Q: The target is cytochrome c from Thioclava, and the surface to be bound includes the histidine of its haem-binding CxxCH motif. Target sequence: MRKSLLALTFLLPATAVLAQSPEDAVKARQGYFEMLGAQMAVLGPMAQGKIDFDATKAQIATDNIAALAKVNVAPLFMEGTSTDDMADTKAKPEIWSNMELFGEKATAFHEAAAEISAAAGSLETLQPAVGKLGGSCKGCHDEFRAK
The binder is a 64-residue, three-helix miniprotein. Starting sequence: QPIDFDDEMMEMFFDFMEDRMFGGGGDDDDDDYDDDEEEEFFRLFSRVMADPEAFRRFLRYFAL

In silico complex, binder last:
Amino acid sequence: MRKSLLALTFLLPATAVLAQSPEDAVKARQGYFEMLGAQMAVLGPMAQGKIDFDATKAQIATDNIAALAKVNVAPLFMEGTSTDDMADTKAKPEIWSNMELFGEKATAFHEAAAEISAAAGSLETLQPAVGKLGGSCKGCHDEFRAK
Amino acid sequence: QPIDFDDEMMEMFFDFMEDRMFGGGGDDDDDDYDDDEEEEFFRLFSRVMADPEAFRRFLRYFAL
Repeated sequence: MRKSLLALTFLLPATAVLAQSPEDAVKARQGYFEMLGAQMAVLGPMAQGKIDFDATKAQIATDNIAALAKVNVAPLFMEGTSTDDMADTKAKPEIWSNMELFGEKATAFHEAAAEISAAAGSLETLQPAVGKLGGSCKGCHDEFRAK
Repeated sequence: QPIDFDDEMMEMFFDFMEDRMFGGGGDDDDDDYDDDEEEEFFRLFSRVMADPEAFRRFLRYFAL
């Protein structure tokens, strides 16, 4: 009766969630960026005067962006989750071969996103804040998003 | 009515929105689009947002 049952017990901790699957990490980071995109879809047209400015909607969208900016997504960029490795991502392998530049793009995003909630009170303050945030999105996509 | 964009059209549409709607601020893009083309893209954005499948595809261009 014996020590073989102890070996089975020992195996249970080894299955503890040390890492998500690469596929689950990709789905999670894609969901994160899609949430950001949904906020930009509200703010962009307002900032460009294509829809009327609405301070309540602008505050909600900018508060959501500021909250998302506090999330540390770096763990979801697992090595082996680039376009060289998987079909369902746009993440270029350069993210991992040029992590210094990728970090600079992430910093630009976090800076723009951290200040945007304070800008939601008027169109005059919202326009430049959306522009800065949009520039941070484009700056990263130009270097690290596949076509 | 569903939006029937192929991938090339959706990518071009996202790139326009990223540059002009979201305020990317690329100064060398100032005259890349004529006024009629720009206005057409803004009209299409309203249709994309109203079509759940098209909007889901559009949002994936934010994703890595």
What meets that histidine, His141?

A: The binder's Glu18, in helix 1, hydrogen-bonds to it and lies against target Lys138, though near the like-charged Asp142. Around this polar spot, greasy binder side chains cover target residues such as Phe33, Met40 and Ala41. Structures and outcomes alike are computed here, not measured in any experiment.

Q: Take phenylalanine 62 to leucine. Binder Phe62, in helix 3, packs against target Phe33, Gly37 and Met40, and its backbone hydrogen-bonds to His141. Does the mutation improve predicted binding?

A: No, it makes predicted binding much worse. Leu62 only grazes Phe33, Gly37, His141 and Arg145. Probably the smaller, non-aromatic side chain fills this greasy spot poorly. The starting design remains the current lead.

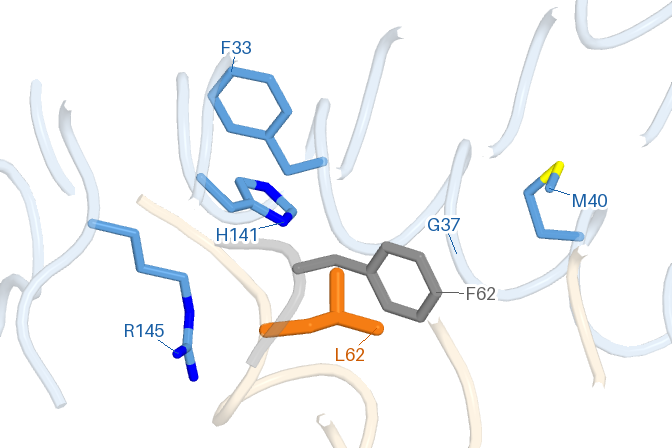
Phenylalanine 62 to leucine, old side chain gray and new one orange, with target Phe33, Gly37, Met40, His141 and Arg145 in blue. Only one of the repeated predictions is pictured each time, with dashes for its possible hydrogen bonds; the text counts only contacts that most of the models share.

Q: Next, three mutations together: glutamate 18 to alanine, glycine 24 to phenylalanine and leucine 64 to glutamine. Glu18 meets Lys138 and His141; Gly24, in a loop, brushes target Gly135; Leu64, at the chain's end, packs on Phe33, Phe77, Ala91 and Arg145, with backbone bonds to Arg29 and Thr89. Is the variant worth pursuing for binding?

A: No, it is predicted to bind much worse. The model finds no placement reliable enough to compare contacts. Losing a negative charge beside Lys138 and a greasy side chain beside Phe33 may both hurt, but the shares can't be separated. The lead stands.

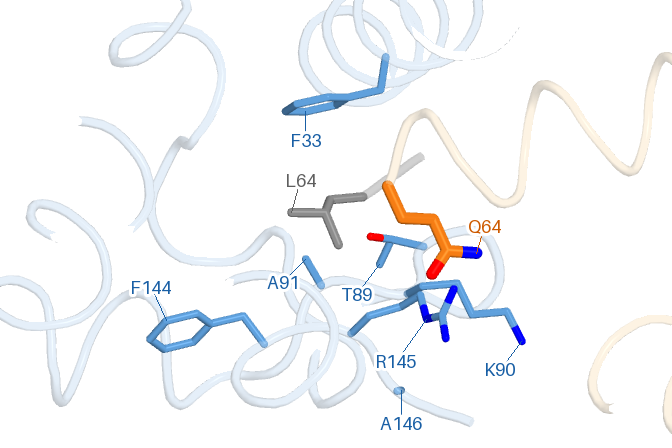
Leucine 64 to glutamine, laid onto the earlier design's pose, near target Phe33, Thr89, Lys90, Ala91, Phe144, Arg145 and Ala146.

Q: Evaluate glycine 24 to glutamate, arginine 60 to glutamine and phenylalanine 62 to valine against the current lead. Gly24 brushes Gly135, Arg60 in helix 3 lightly touches target Glu34, and Phe62 has the contacts already described.

A: The trio probably underperforms the lead by a wide margin. Glu24 packs on Gly131 and Gln60 stays near Glu34, but Val62 keeps only a faint touch on Arg145. Valine is probably too small to cover Phe62's patch, though this round doesn't isolate it. The lead is unchanged.

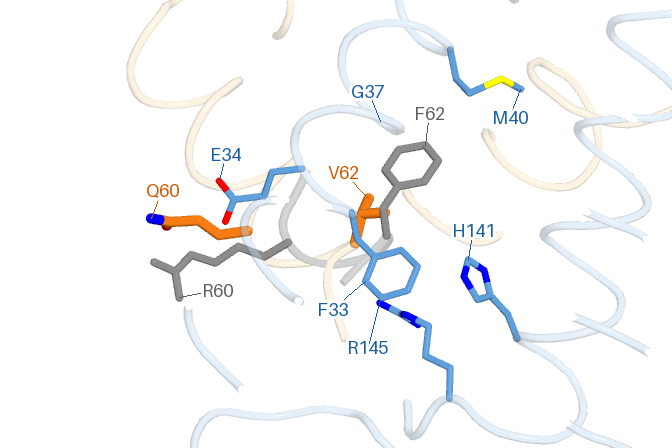
Phenylalanine 62 to valine and arginine 60 to glutamine, near target Phe33, Glu34, Gly37, Met40, His141 and Arg145.

Q: Phenylalanine 13 to isoleucine: Phe13 sits in helix 1 without steady target contact. Would the variant hurt the binder's predicted grip?

A: No, it is predicted to improve it. Ile13 doesn't touch the target either. Elsewhere, Met17 and Phe42 now pack on Pro45, while Glu11 leaves Lys147, Phe45 leaves Pro45 and Phe62 loses its backbone bond to His141. These mixed changes don't explain the gain. This variant becomes the current lead.

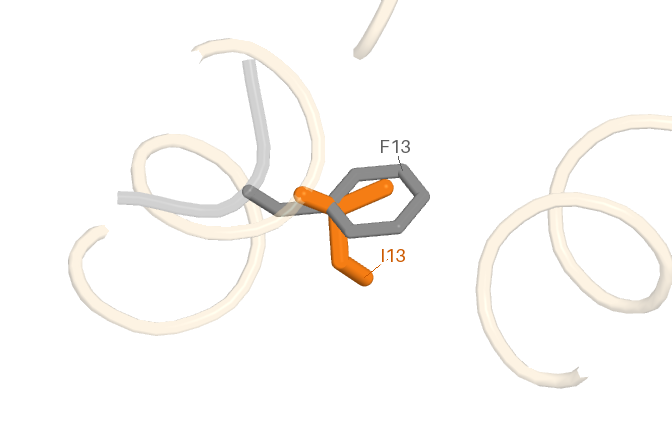
Phenylalanine 13 to isoleucine, with no target residue close enough to be drawn.

Q: So if I introduce phenylalanine 16 to tyrosine, methionine 21 to valine and glycine 23 to alanine, does predicted binding go down? All three are in helix 1: Phe16 has no steady contact, Met21 packs on Gln48 and Lys50, and Gly23 brushes Gly131 and Gly135.

A: No, it goes up. Tyr16 grazes Lys50, Val21 packs on Gly44, Pro45 and Lys50, and Ala23 lightly touches Gly131, Gly134, Gly135 and Lys138. Phe62's backbone bond to His141 also returns. Compact side chains may suit this glycine-rich surface, but no single mutation earns the credit. All three are carried forward in the new lead.

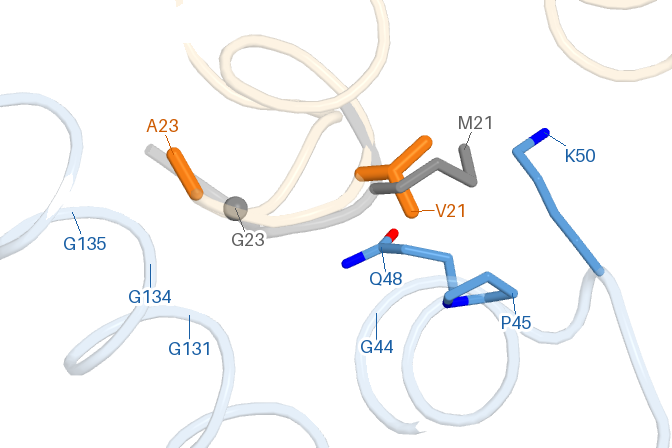
Methionine 21 to valine and glycine 23 to alanine, near target Gly44, Pro45, Gln48, Lys50, Gly131, Gly134 and Gly135.

Q: Does combining aspartate 30 to glutamate, phenylalanine 42 to tryptophan and phenylalanine 62 to leucine improve predicted binding? Asp30 is in a loop away from the target, Phe42 in helix 2 packs on Pro45 and Lys50, and Phe62 covers Phe33, Gly37 and Met40.

A: No, it makes predicted binding much worse. Trp42 keeps both contacts and Glu30 still makes none, but Leu62 loses Met40 and the backbone bond to His141. The smaller side chain at 62 is a likely contributor, though not isolated here. The lead stays.

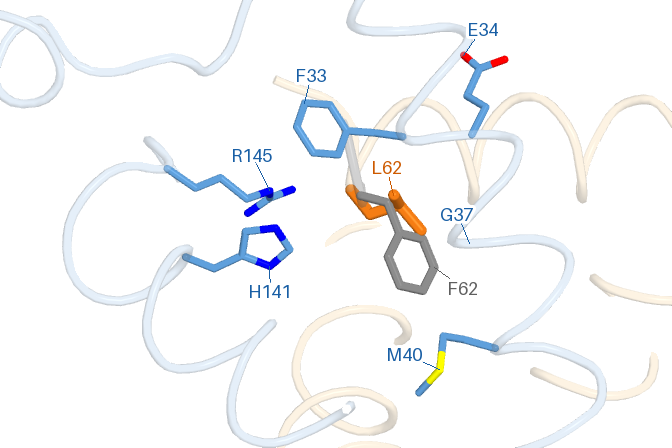
Phenylalanine 62 to leucine, near target Phe33, Glu34, Gly37, Met40, His141 and Arg145.

Q: Is the variant with aspartate 36 to glutamate, phenylalanine 42 to tryptophan and alanine 63 to serine worth pursuing for binding? Asp36, in helix 2, touches nothing on the target; Phe42 packs on Pro45 and Lys50; Ala63, near the chain's end, packs on Gln30.

A: No, it is predicted to bind worse. Ser63's side chain gains a hydrogen bond to Gln30's backbone and Trp42 adds Gln48, yet Val21 gives up Pro45 and Lys50. Glu36 remains out of contact. The contacts don't settle which change costs most. The lead is kept.

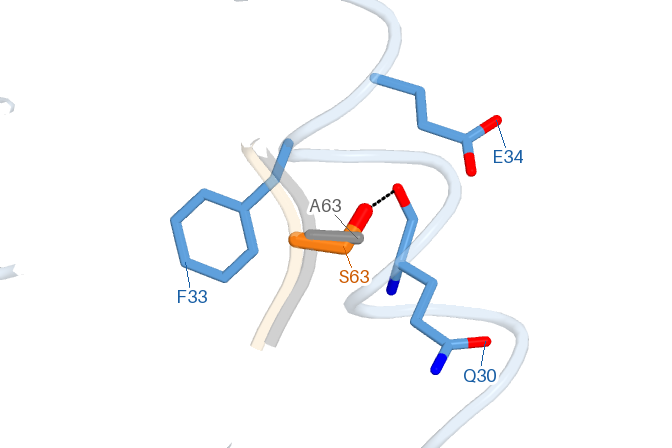
Alanine 63 to serine, near target Gln30, Phe33 and Glu34.

Q: Evaluate phenylalanine 55 to tyrosine against the current lead. Phe55, in helix 3, packs on Ala41.

A: It probably matches the lead. Tyr55 touches Ala38 and Ala41 only lightly, and Val21 loses its packing on Lys50. Keeping an aromatic ring may be why the swap is tolerated. With no predicted gain, the lead is unchanged.

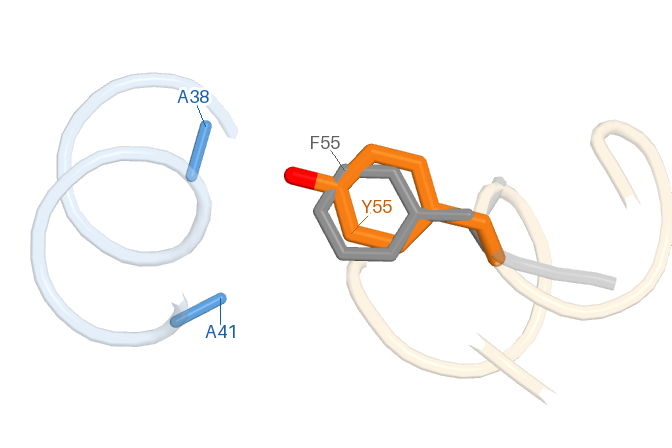
Phenylalanine 55 to tyrosine, near target Ala38 and Ala41.

Q: Would glutamate 18 to leucine, glycine 24 to asparagine and leucine 64 to glutamate hurt the predicted grip? Glu18 meets Lys138 and His141, Gly24 now brushes Gln48, and Leu64 packs among Phe33, Phe77, Ala91 and Arg145.

A: Yes, it is predicted to weaken binding severely. Again no dependable placement emerges, so the new contacts are unknown. A charge at 64 probably sits badly among greasy target residues, but the other mutations may contribute. The lead holds.

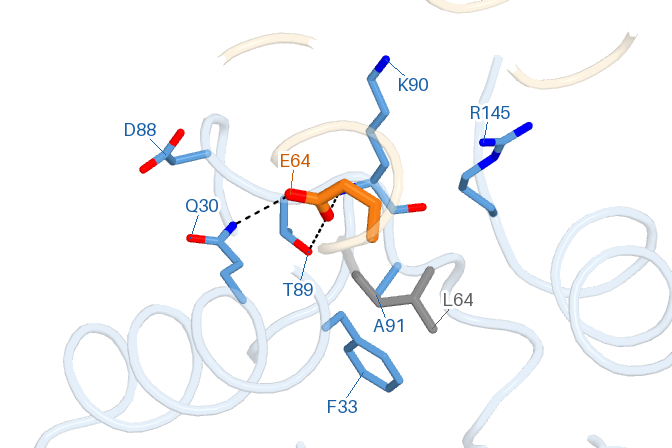
Leucine 64 to glutamate, near target Gln30, Phe33, Asp88, Thr89, Lys90, Ala91 and Arg145.

Q: So if I introduce phenylalanine 62 to leucine alone in the current lead, does predicted binding go down? Phe62 still packs on Phe33, Gly37 and Met40, with its backbone bonded to His141.

A: Yes, it drops sharply. Leu62 packs only on Gly37, even as Tyr61 gains Lys90. This single mutation repeats the large loss seen in the starting design, again consistent with leucine being too small and lacking a ring. The lead keeps Phe62.

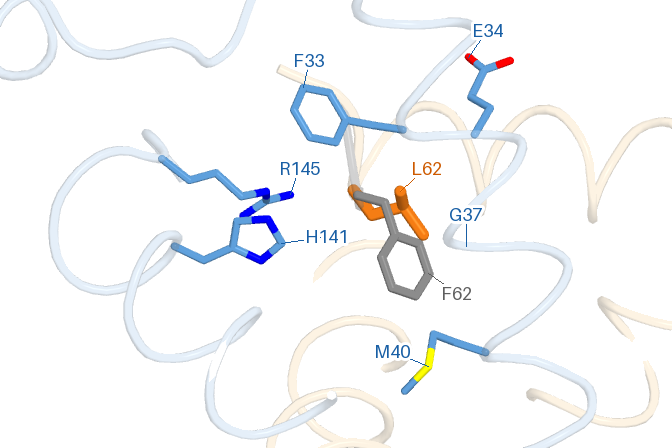
Phenylalanine 62 to leucine, near target Phe33, Glu34, Gly37, Met40, His141 and Arg145.

Q: Does tyrosine 61 to alanine improve predicted binding? Tyr61, in helix 3, hydrogen-bonds to Arg145 through its backbone.

A: No, it's roughly neutral. Ala61 keeps that bond, as a backbone contact can survive loss of the side chain. Glu11 and Asp15 gain salt bridges to Arg145 and Lys147, while Phe62 loses Met40 and its bond to His141. The tyrosine side chain seems to matter little. The lead stays as it was.

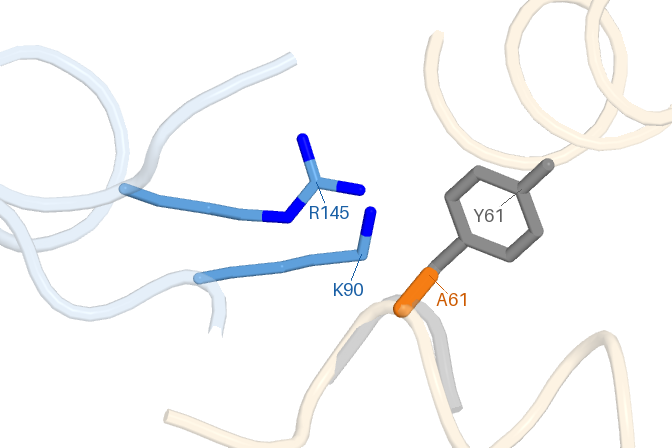
Tyrosine 61 to alanine, near target Lys90 and Arg145.

Q: Is the variant with phenylalanine 22 to tryptophan, phenylalanine 45 to leucine and arginine 60 to lysine worth pursuing for binding? Phe22, in helix 1, packs on Met40, Ala41 and Gly44; Phe45, in helix 2, packs on Ala41; Arg60 now forms a salt bridge with Glu34.

A: No, it is predicted to bind worse. Trp22 gains a side-chain bond to Met40's backbone but no longer packs on Ala41 or Gly44. Leu45 merely grazes Pro45, and Lys60 loses the salt bridge. Tryptophan may be too bulky here, but the three effects are tangled. The lead remains.

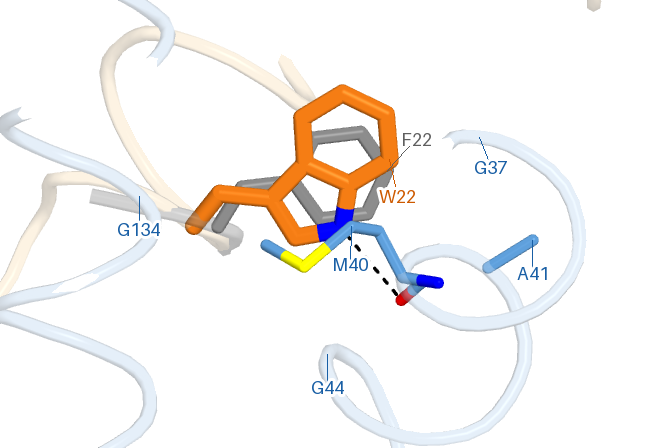
Phenylalanine 22 to tryptophan, near target Gly37, Met40, Ala41, Gly44 and Gly134.

Q: Evaluate tyrosine 16 to phenylalanine, phenylalanine 22 to valine and leucine 64 to methionine against the current lead. Tyr16 grazes Lys50, Phe22 covers Met40, Ala41 and Gly44, and Leu64 packs on Phe33, Phe77, Ala91 and Arg145.

A: The combination probably underperforms the lead by a wide margin. Phe16 loses its light touch, and Val22 packs on Lys138 instead of its old patch. Met64 keeps its backbone bonds, Phe33 and Ala91, and adds Phe144. Valine's small size is a plausible cause, not a proven one. The lead is retained.

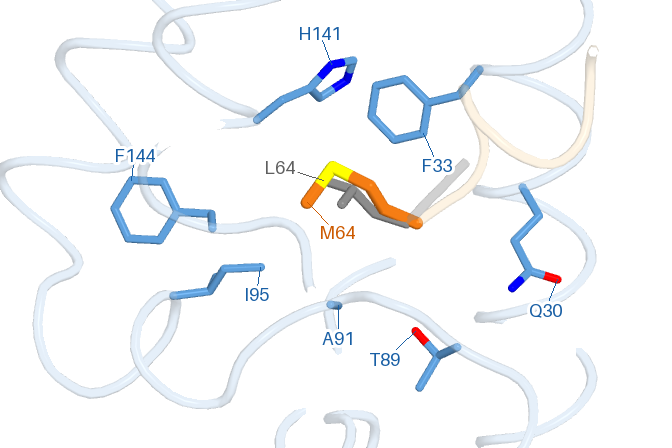
Leucine 64 to methionine, near target Gln30, Phe33, Thr89, Ala91, Ile95, His141 and Phe144.

Q: Would glutamate 18 to isoleucine, phenylalanine 45 to leucine and phenylalanine 62 to tyrosine hurt the predicted grip? Glu18 meets Lys138 and His141, Phe45 packs on Ala41, and Phe62 covers Phe33, Gly37 and Met40.

A: Yes, it is predicted to weaken binding severely. Ile18 still packs on Lys138 but loses the bond to His141; Leu45 only grazes Pro45. Tyr62 keeps all three packing partners, without the backbone bond. Its added polar group may fit poorly, but the loss can't be assigned to one mutation. The lead stands.

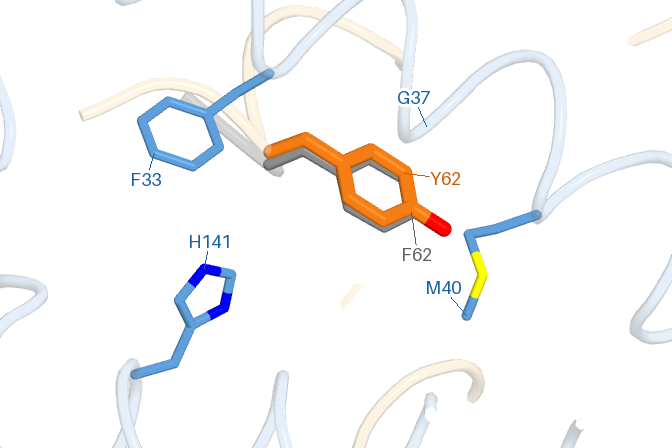
Phenylalanine 62 to tyrosine, near target Phe33, Gly37, Met40 and His141.

Q: So if I introduce phenylalanine 42 to tryptophan, tyrosine 61 to alanine and phenylalanine 62 to leucine, does predicted binding go down? Phe42 packs on Pro45 and Lys50, Tyr61's backbone bonds to Arg145, and Phe62 has its usual contacts.

A: Yes, it drops sharply. Trp42 adds Gln48, Ala61 keeps its bond and Glu11 gains salt bridges to Lys90 and Arg145, but Leu62 loses Met40 and the bond to His141. Since alanine 61 alone is neutral and leucine 62 alone is very costly, leucine is the likelier culprit. The lead is unchanged.

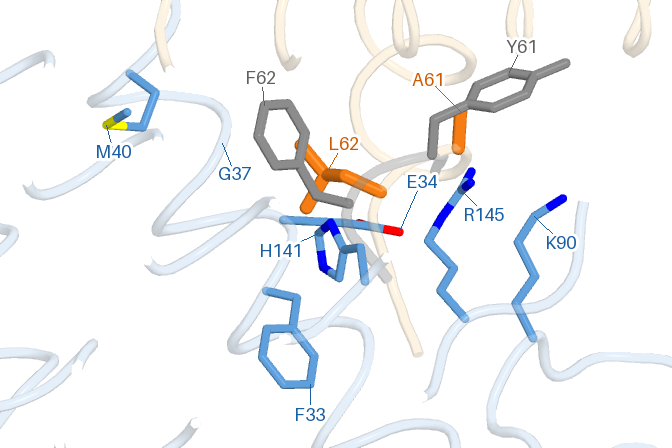
Phenylalanine 62 to leucine and tyrosine 61 to alanine, near target Phe33, Glu34, Gly37, Met40, Lys90, His141 and Arg145.

Q: Does combining glycine 25 to histidine, leucine 59 to glutamate and phenylalanine 62 to threonine improve predicted binding? Gly25 is in a loop without steady contact, Leu59 in helix 3 packs on Glu34, Gly37 and Ala38, and Phe62 covers Phe33, Gly37 and Met40.

A: No, it makes predicted binding much worse, and no trustworthy placement is found. Glu59 would bring negative charge towards target Glu34, a likely problem, while threonine is small and polar where Phe62 was greasy. Their shares remain unknown. The lead is not replaced.

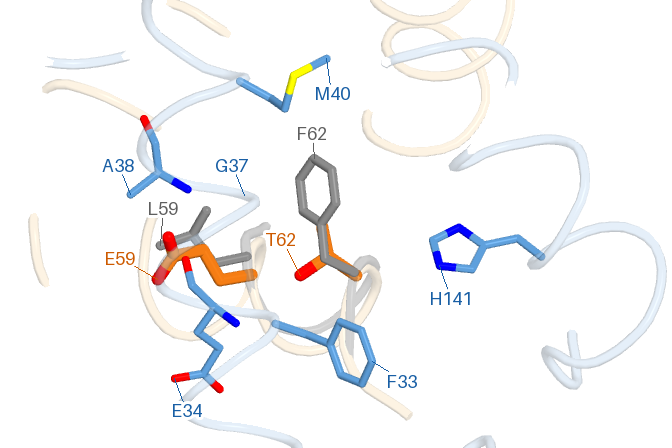
Leucine 59 to glutamate and phenylalanine 62 to threonine, near target Phe33, Glu34, Gly37, Ala38, Met40 and His141.

Q: Which design finishes as the best?

A: The one carrying isoleucine 13, tyrosine 16, valine 21 and alanine 23, predicted to bind far better than the start. Final sequence: QPIDFDDEMMEMIFDYMEDRVFAGGGDDDDDDYDDDEEEEFFRLFSRVMADPEAFRRFLRYFAL

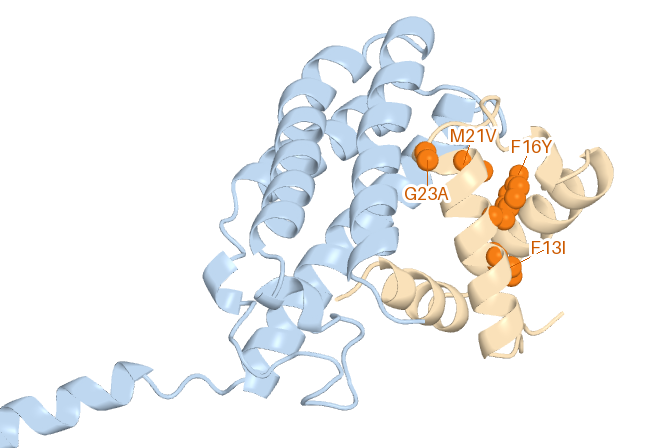
The whole final complex, target pale blue and binder pale orange, with the side chains that differ from the start as orange spheres.

Q: What does this target want from a binder?

A: The predictions favor phenylalanine at 62 above all, against Phe33, Gly37 and Met40. Leucine alone fails there twice, and valine, threonine and tyrosine fail in combinations. Nearby, greasy side chains at 59 and 64 look right, and polar or charged replacements there are best avoided. Phenylalanine at 22 suits the Met40, Ala41 and Gly44 patch better than the tryptophan or valine variants, though neither was tested alone.

At 18, a negative charge suits Lys138 and His141; every variant lacking it does much worse, always with other mutations present. Asp19's salt bridge to Lys138 and Arg60's to Glu34 look worth keeping, though Asp19 is untested and Arg60 never isolated. Compact residues at 21 and 23 appear in the improved trio beside the glycine-rich surface. Position 55 accepts phenylalanine or tyrosine, and 61 tolerates alanine. Finally, extra contacts are no guarantee: several variants gain salt bridges or hydrogen bonds and are still predicted to bind worse.